Q: The binder covers a patch of strands and adjoining loops on a metal ABC transporter ATPase from Caballeronia, possibly a single domain of that protein.

The target sequence is MGLGMQIACLGFASPGEVERDAGAELVLLSRTAGDILDCHLTVESYDDESGRRLHRARLDMVTCDLELLPGPGMTDAESRVAIHRAFEHAEHVLRERGSGR

The binder is a nanobody, starting as QVQLVESGGGLVQAGDSLRVSCAGSGFTFSRYVMGWFRQAPGKEREFVASISSVGSKRYADSVRGRFTISRDNAESMMYLQMNSLKPEDTAVYYCAAFEDDDGWLGLEESYDYWGQGTQVTVSS

Backbone model:
Amino acid sequence: MGLGMQIACLGFASPGEVERDAGAELVLLSRTAGDILDCHLTVESYDDESGRRLHRARLDMVTCDLELLPGPGMTDAESRVAIHRAFEHAEHVLRERGSGR
Amino acid sequence: QVQLVESGGGLVQAGDSLRVSCAGSGFTFSRYVMGWFRQAPGKEREFVASISSVGSKRYADSVRGRFTISRDNAESMMYLQMNSLKPEDTAVYYCAAFEDDDGWLGLEESYDYWGQGTQVTVSS
Repeated sequence: MGLGMQIACLGFASPGEVERDAGAELVLLSRTAGDILDCHLTVESYDDESGRRLHRARLDMVTCDLELLPGPGMTDAESRVAIHRAFEHAEHVLRERGSGR
Repeated sequence: QVQLVESGGGLVQAGDSLRVSCAGSGFTFSRYVMGWFRQAPGKEREFVASISSVGSKRYADSVRGRFTISRDNAESMMYLQMNSLKPEDTAVYYCAAFEDDDGWLGLEESYDYWGQGTQVTVSS
């Protein structure tokens, strides 16, 4: 099964590390993504009010029936961790849906 | 009626500083994400910096450390302090805004309102 992914990187000079980390996470997600057509990952690098550099990531999924499964934003000082948490949440959602099949 | 008016552009030399301003009217300024974009001749418009309603900020990597975005909600003003200017910073600078409802600073497509722009020219 081929699972598509679109990535939006906001505030990054080079998205290559995000793309690599997201690709690795997508491989793991695809093991539980039987009814998912496509994923949309958004990652934003920003400074909070105090000047601290933070990252947030959100993974939205679209089912083969075109239902949108929105993900919550996950925030961390490291983009890799925010991305991992977004995918970890998505895997949990898919396992819950599969068990109720 | 929403209006965004930029000011403060001009001709400066490389290494100089310049501050551009954006005045907002016709909306509740403090509830909006405010942003700066720029467009050089022959190039696509690109993101420069943005500031959320609560003060979170995002910068393009090409300007990080040199440019500072700020806002004054009481005066309905946003500012961009541009230091260590380079010829590559030459562009029309646009103010833009959209209502802040989820804390994300957004993509260009997120911005609903746009000013007419102010020209910044940096000579070498």

Where do they meet?

A: Numbering each chain sequentially, the binder's CDR2 lies along the target strand around E44, Y46 and D47, while CDR3 reaches T42, R56 and R58. Framework residues D61 and R64 meet target A13 and D47. Every structure and every effect on binding here is computed rather than measured.

Q: Should I be worried about V54I with G103K?

A: Yes, binding is predicted to worsen. In the parent sequence, meaning the best so far, V54 in CDR2 grazes target E49, and G103 in CDR3 makes a backbone hydrogen bond to target R56. The mutant has no reliable pose, so the cause is unclear.

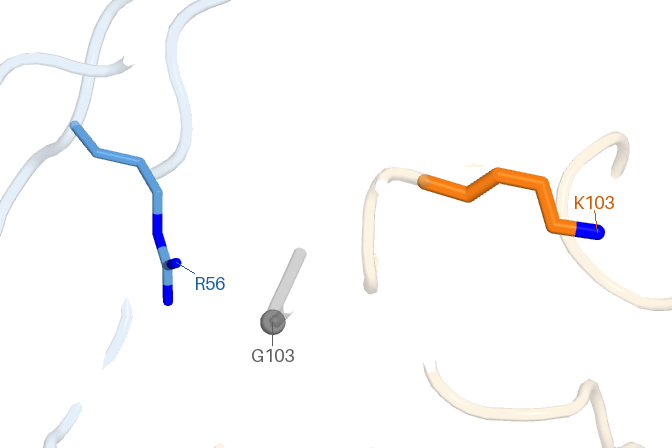
G103K near target R56, overlaid on the parent's pose, with the old side chain gray, the new one orange and target residues blue. Each close-up shows one of several predicted models, with close polar atoms joined by dashes; the text goes by what most predictions agree on, which may be fewer bonds.

Q: Tell me whether R58Y with G106L affects binding.

A: It seems to: predicted binding weakens greatly. Binder R58 rests against target L10, G11 and E44, forming a salt bridge with E44, while G106 brushes L10 and E44. Tyrosine gives up the charge and leucine adds bulk, but no convincing pose emerges to separate these effects.

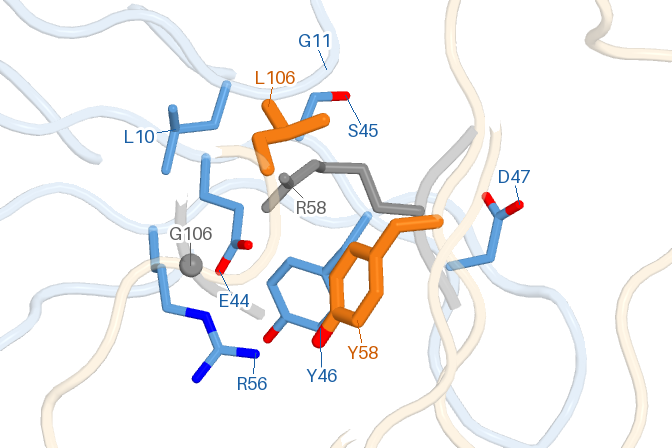
R58Y and G106L overlaid on the parent's pose, near target L10, G11 and E44.

Q: Following G55I, Y59R and G103A, how does the binder compare with the parent sequence?

A: It is predicted to bind far worse. G55 skims target D47 to E49, Y59 skims G11 and D47, and G103 bonds to target R56. Replacing glycines could restrict the loops, though the mutant's placement is too uncertain to tell.

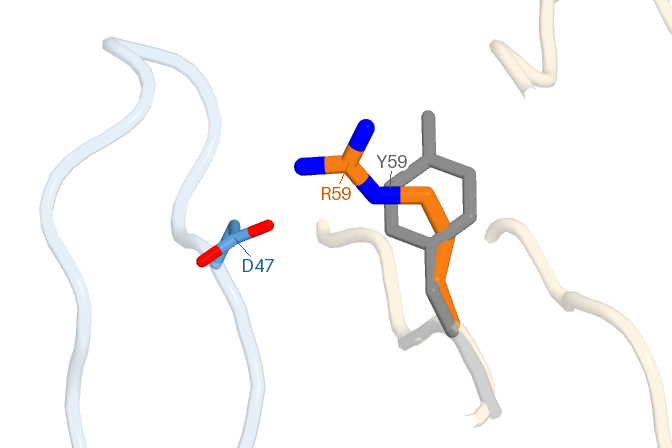
Y59R overlaid on the parent's pose, near target D47.

Q: How is the thermodynamic favourability of binding affected by K57N and L105Y?

A: It is predicted to fall steeply. K57 pairs backbone to backbone with target D47, and L105 lies against target E44, hydrogen bonding through its backbone. Asparagine removes a positive charge near an acidic strand and tyrosine needs more room. Either might matter, as no dependable pose remains.

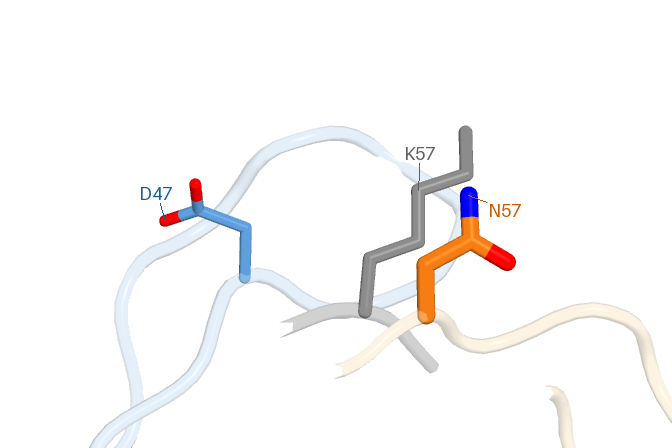
K57N beside target D47.

Q: Up, down or flat: what do K57R and S110E do to binding?

A: Up, by prediction, and both carry into the new parent sequence. R57 keeps the backbone pairing with target D47, and neither serine nor glutamate at 110 in CDR3 touches the target steadily. These contacts don't explain the gain.

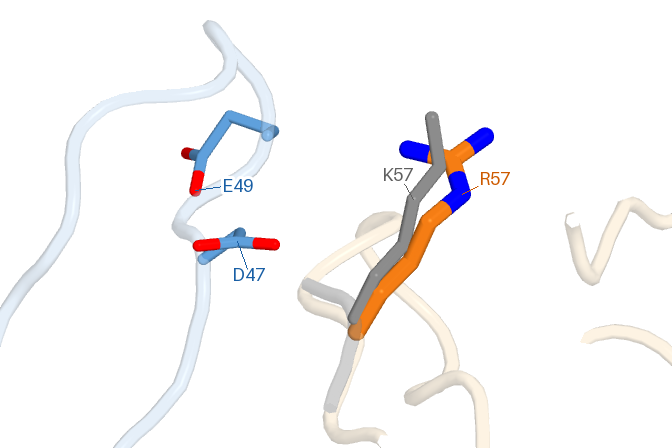
K57R near target D47 and E49.

Q: Is R58K with L105R cause for concern?

A: Yes, predicted binding is much worse, with no trustworthy pose. Both parent residues contact target E44. Lysine preserves the charge at 58 and arginine adds one at 105, so simply offering that glutamate positive partners appears insufficient.

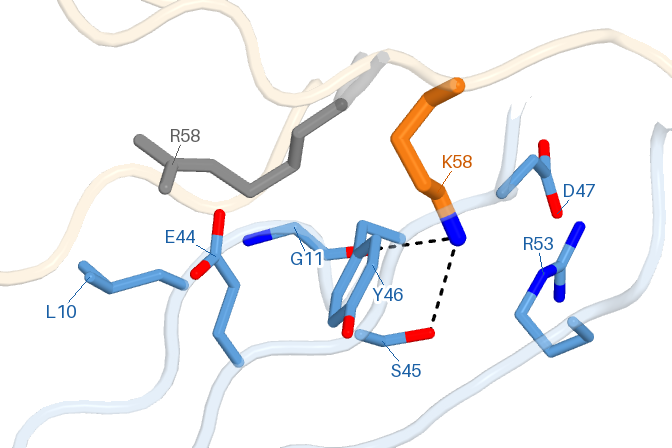
R58K near target L10, G11 and E44.

Q: Tell me whether S56L, R57K and R58F change binding.

A: They seem to: modelled binding weakens sharply, and the pose becomes uncertain. The parent's S56 sits against target Y46, R57 pairs with D47 and R58 bridges to E44. The aromatic ring at 58 may fit poorly, but the other substitutions could equally be responsible.

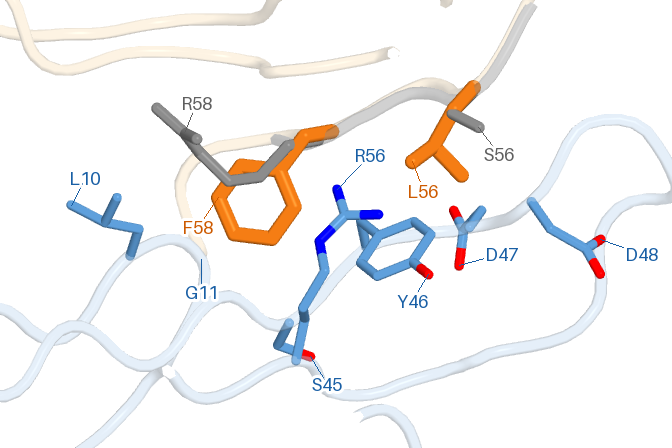
R58F and S56L overlaid on the parent's pose, near target L10, Y46 and D47.

Q: Following S56N, R58L and F98Y, how does the binder compare?

A: It is predicted to bind far better, and becomes the parent sequence. N56 still rests on target Y46. L58 gives up the salt bridge and nestles against L10, E44 and Y46, suggesting that this site suits a compact hydrophobic side chain. Position 98 in CDR3 has no steady contact either way.

Elsewhere, D61 gains contact with target F12, and the backbones of D102 and G106 bond to target R56 and E44 respectively, while L105 stops packing against E44. No single substitution can take the credit.

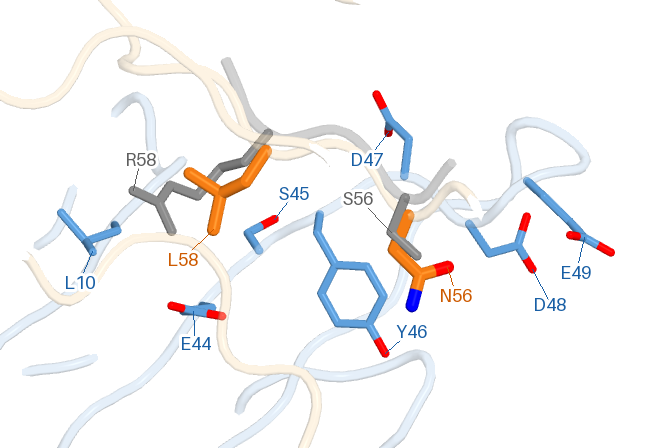
R58L and S56N near target L10, E44 and Y46.

Q: How do N56L, R57K and Y98F affect the favourability of binding?

A: It drops a long way in the prediction, leaving no credible pose. The mutant undoes two accepted substitutions and puts leucine where N56 meets target Y46. Leucine at 56 and lysine at 57 have now lost together twice, so their effects remain entangled.

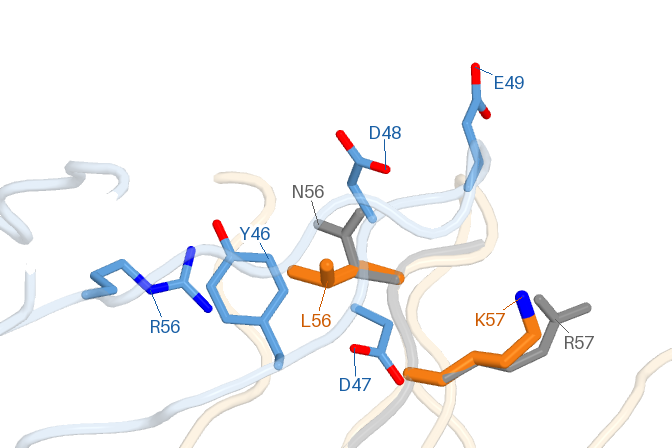
N56L and R57K overlaid on the parent's pose, near target Y46 and D47.

Q: Up, down or flat for G55R with G103R?

A: Flat, as predicted, so the parent sequence stays. R55 leans on target E49, which glycine only grazed, and R103 retains the backbone bond to target R56. D61 gains a hydrogen bond to the target's A13 backbone. Evidently both glycine sites can accommodate a large side chain.

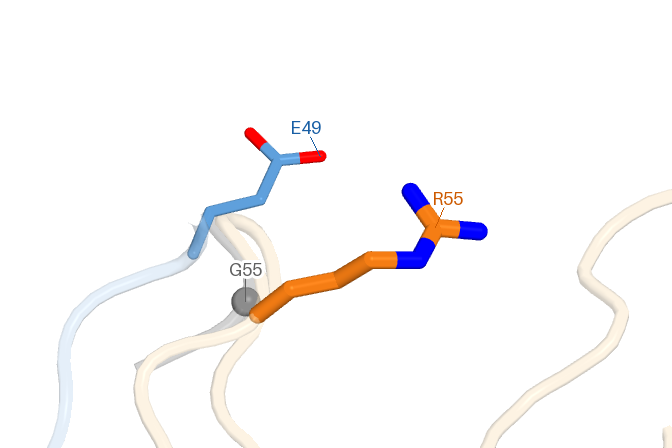
G55R beside target E49.

Q: Should R57L with L107F worry me?

A: Yes, binding is expected to worsen. L57 keeps the backbone pairing with target D47. In CDR3, L107 rests on target T42, while F107 spreads across A8, L10, T42 and E44. The wider contact brings no net gain, perhaps because position 57 loses its charge near acidic residues.

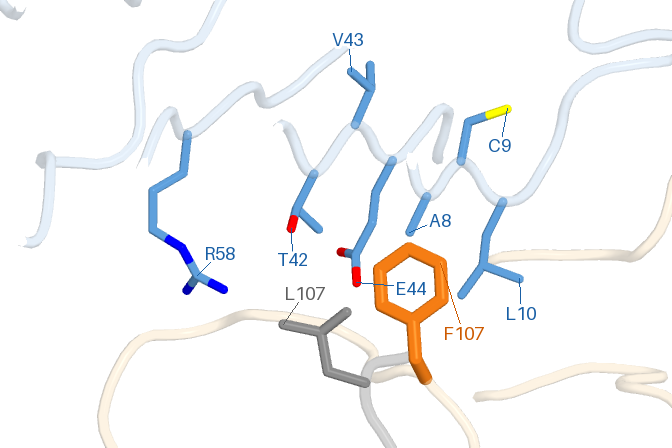
L107F among target A8, L10, T42 and E44.

Q: Tell me whether G55D with G106L affects binding.

A: It seems to: predicted binding is much weaker. D55 presses against target E49, bringing two acids together. L106 loses glycine's backbone bond to target E44 and only brushes L10, E44 and R58. Repulsion and the lost bond are both plausible causes.

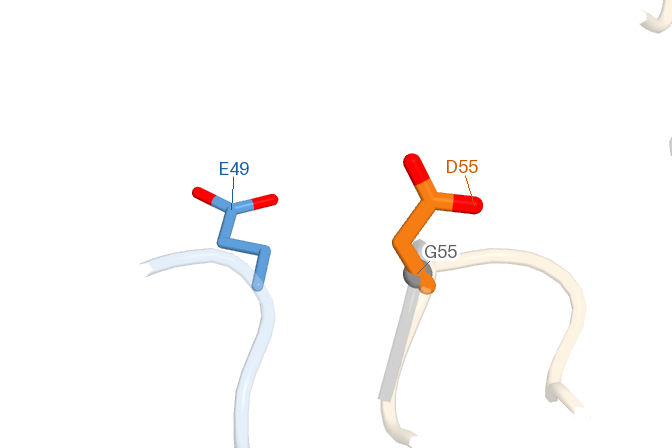
G55D beside target E49.

Q: Following R57Y and L105I, how does the binder compare?

A: It is predicted to bind worse than the parent sequence. Y57 keeps the backbone pairing and adds packing on target D47. I105, like leucine, bonds to E44 and lies against Y46. The contacts show no loss, although position 57 again gives up its charge.

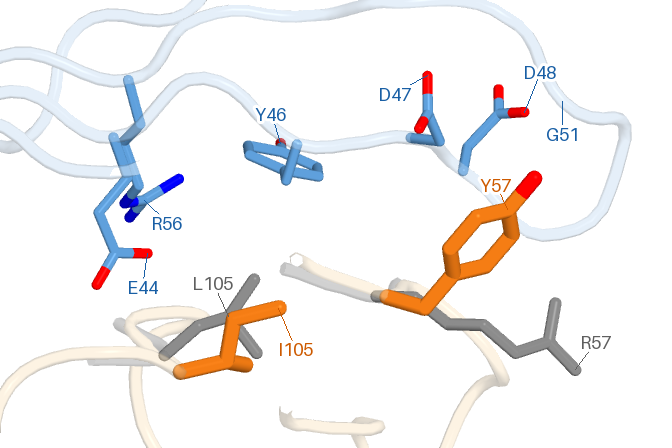
R57Y and L105I near target E44, Y46 and D47.

Q: How is the favourability of binding affected by N56K and W104M?

A: It is predicted to rise, and this mutant becomes the parent sequence. K56 stays against target Y46, despite the like charge of target R56 nearby. M104 covers target T42, E44, R56 and R58 as tryptophan did, but loses A57, and G103 loses its backbone bond. Flexible methionine may fit better among these long side chains, though the contacts don't establish that.

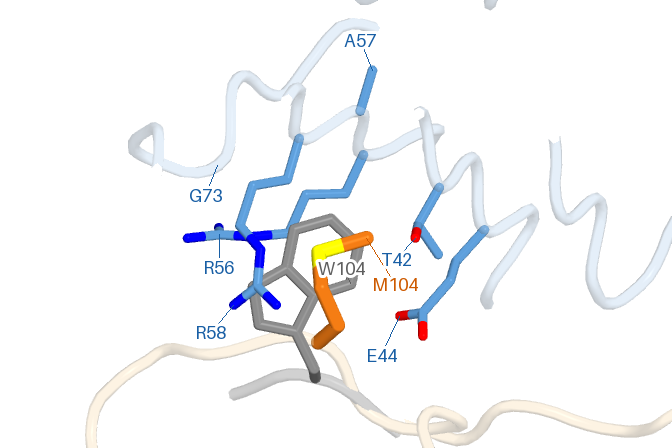
W104M among target T42, E44, R56 and R58.

Q: Up, down or flat for G55P, R57K and Y59N?

A: Down, in the prediction. P55 gains packing and a backbone bond with target E49, K57 keeps its pairing with D47, and N59 grazes only G11. D61 shifts from target A13 toward G11 and F12, while R64 loses its salt bridge to D47 and its bond to the S45 backbone. Those framework losses may outweigh the gains.

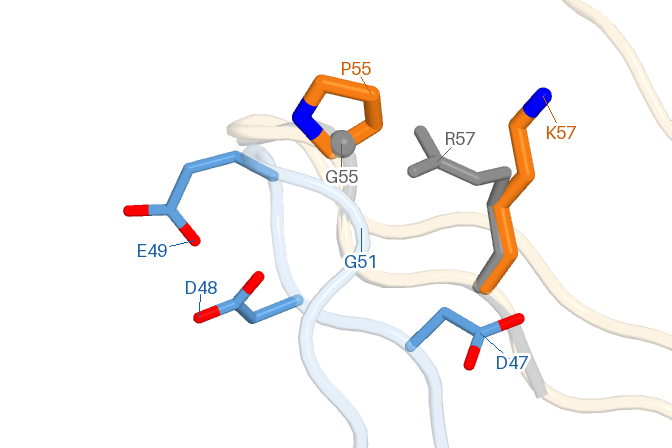
G55P and R57K near target D47 and E49.

Q: Should I be uneasy about G106T with E110V?

A: Yes, binding is predicted to be far poorer, with no settled pose. G106 bonds to target E44, and E110 by now forms a salt bridge with target R58. Valine cannot make that bridge, and threonine may disturb the backbone shape that glycine allows.

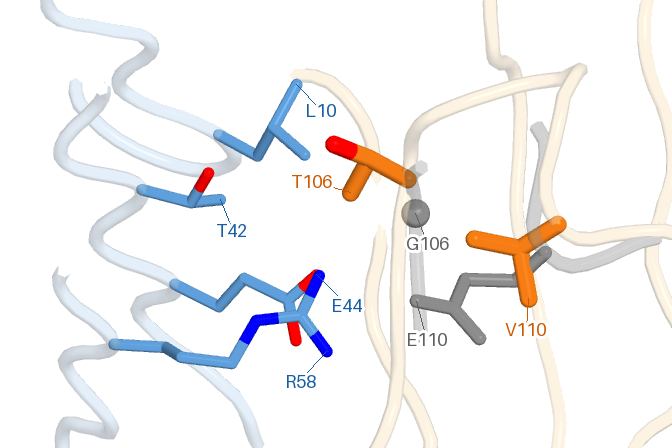
G106T and E110V overlaid on the parent's pose, near target E44 and R58.

Q: Tell me whether Y59Q with L107A affects binding.

A: It seems to: computed binding weakens greatly. Y59 only skims target G11 and D47, while L107 rests on T42. Both side chains shrink, possibly removing support for the loops, but the mutant yields no reliable pose.

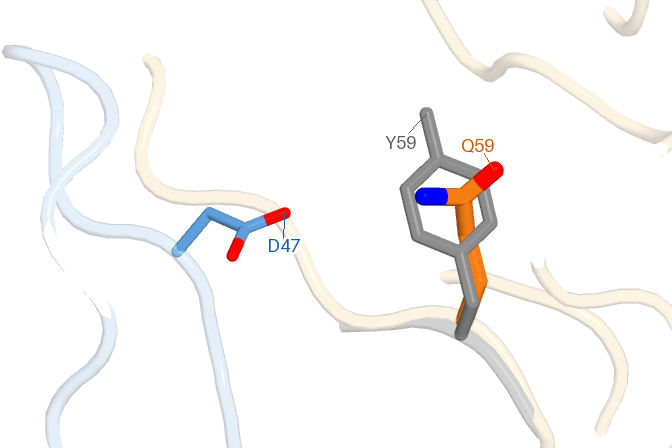
Y59Q overlaid on the parent's pose, near target D47.

Q: Following Y59H and D102F, how does the binder compare?

A: It is expected to bind far worse. H59 gains hydrogen bonds to target D47 and R53. However, F102 loses steady contact, giving up aspartate's salt bridge and backbone bond to target R56, and R64 loses its bond to S45. Those losses probably dominate.

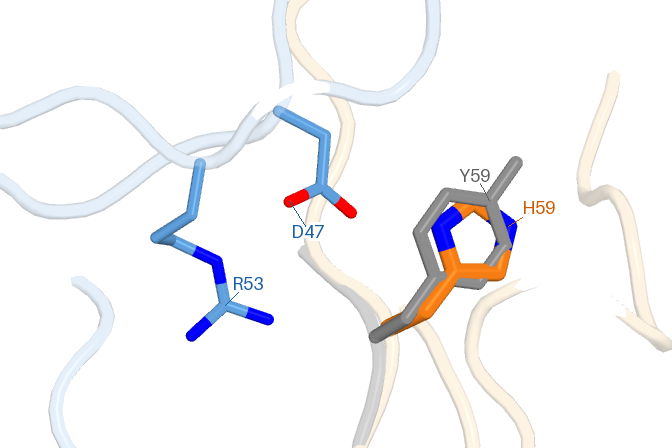
Y59H near target D47 and R53, with the parent overlaid on the mutant's pose.

Q: How do G55D, K56S and L107E affect the favourability of binding?

A: It is predicted to fall heavily, and the pose is unresolved. Aspartate goes beside target D47 to E49, serine shortens the residue against Y46, and glutamate replaces the leucine on T42. The added negative charge may suit this acidic strand poorly.

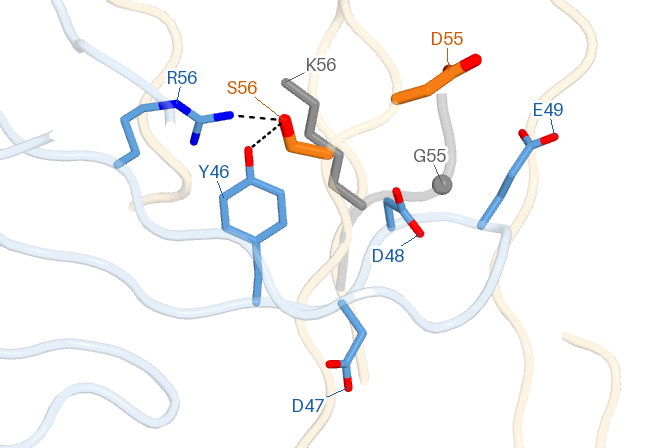
K56S and G55D near target Y46, D47 and E49.

Q: Which design comes out best?

A: The one carrying S56K, K57R, R58L, F98Y, W104M and S110E. It has a confidently modelled interface and is predicted to bind far better than the start.

Its sequence is QVQLVESGGGLVQAGDSLRVSCAGSGFTFSRYVMGWFRQAPGKEREFVASISSVGKRLYADSVRGRFTISRDNAESMMYLQMNSLKPEDTAVYYCAAYEDDDGMLGLEEEYDYWGQGTQVTVSS

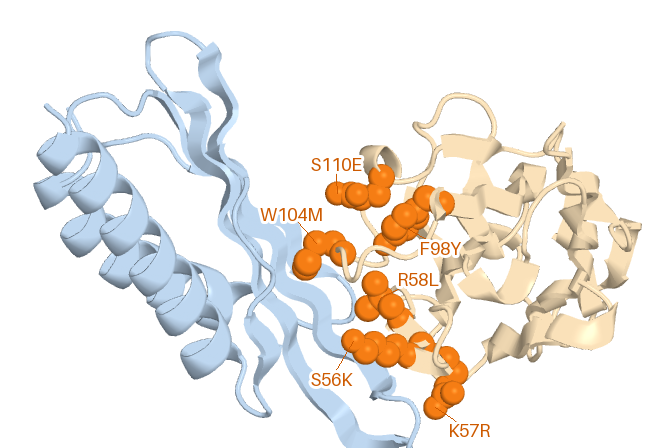
The final complex, with the target pale blue, the binder pale orange and side chains that differ from the start as orange spheres.

Q: What does this target want from a binder?

A: Since substitutions always come in groups, individual preferences are inferences. In CDR2, the predictions favor lysine or asparagine at 56 against target Y46, arginine at 57 with its backbone paired to D47, and leucine at 58 against L10, E44 and Y46. Framework D61 meets target F12 and A13, and R64 bridges to D47.

In CDR3, they favor acids at 102 and 110 facing target R56 and R58, with methionine at 104 lying against those arginines. Leucine at 105 and glycine at 106 supply backbone bonds to target E44, and leucine at 107 covers T42.

They disfavor aspartate at 55, leucine at 56, aromatics at 58, and replacing Y59 or G106. Extra contacts appear to help little when they come at the cost of existing salt bridges or backbone bonds.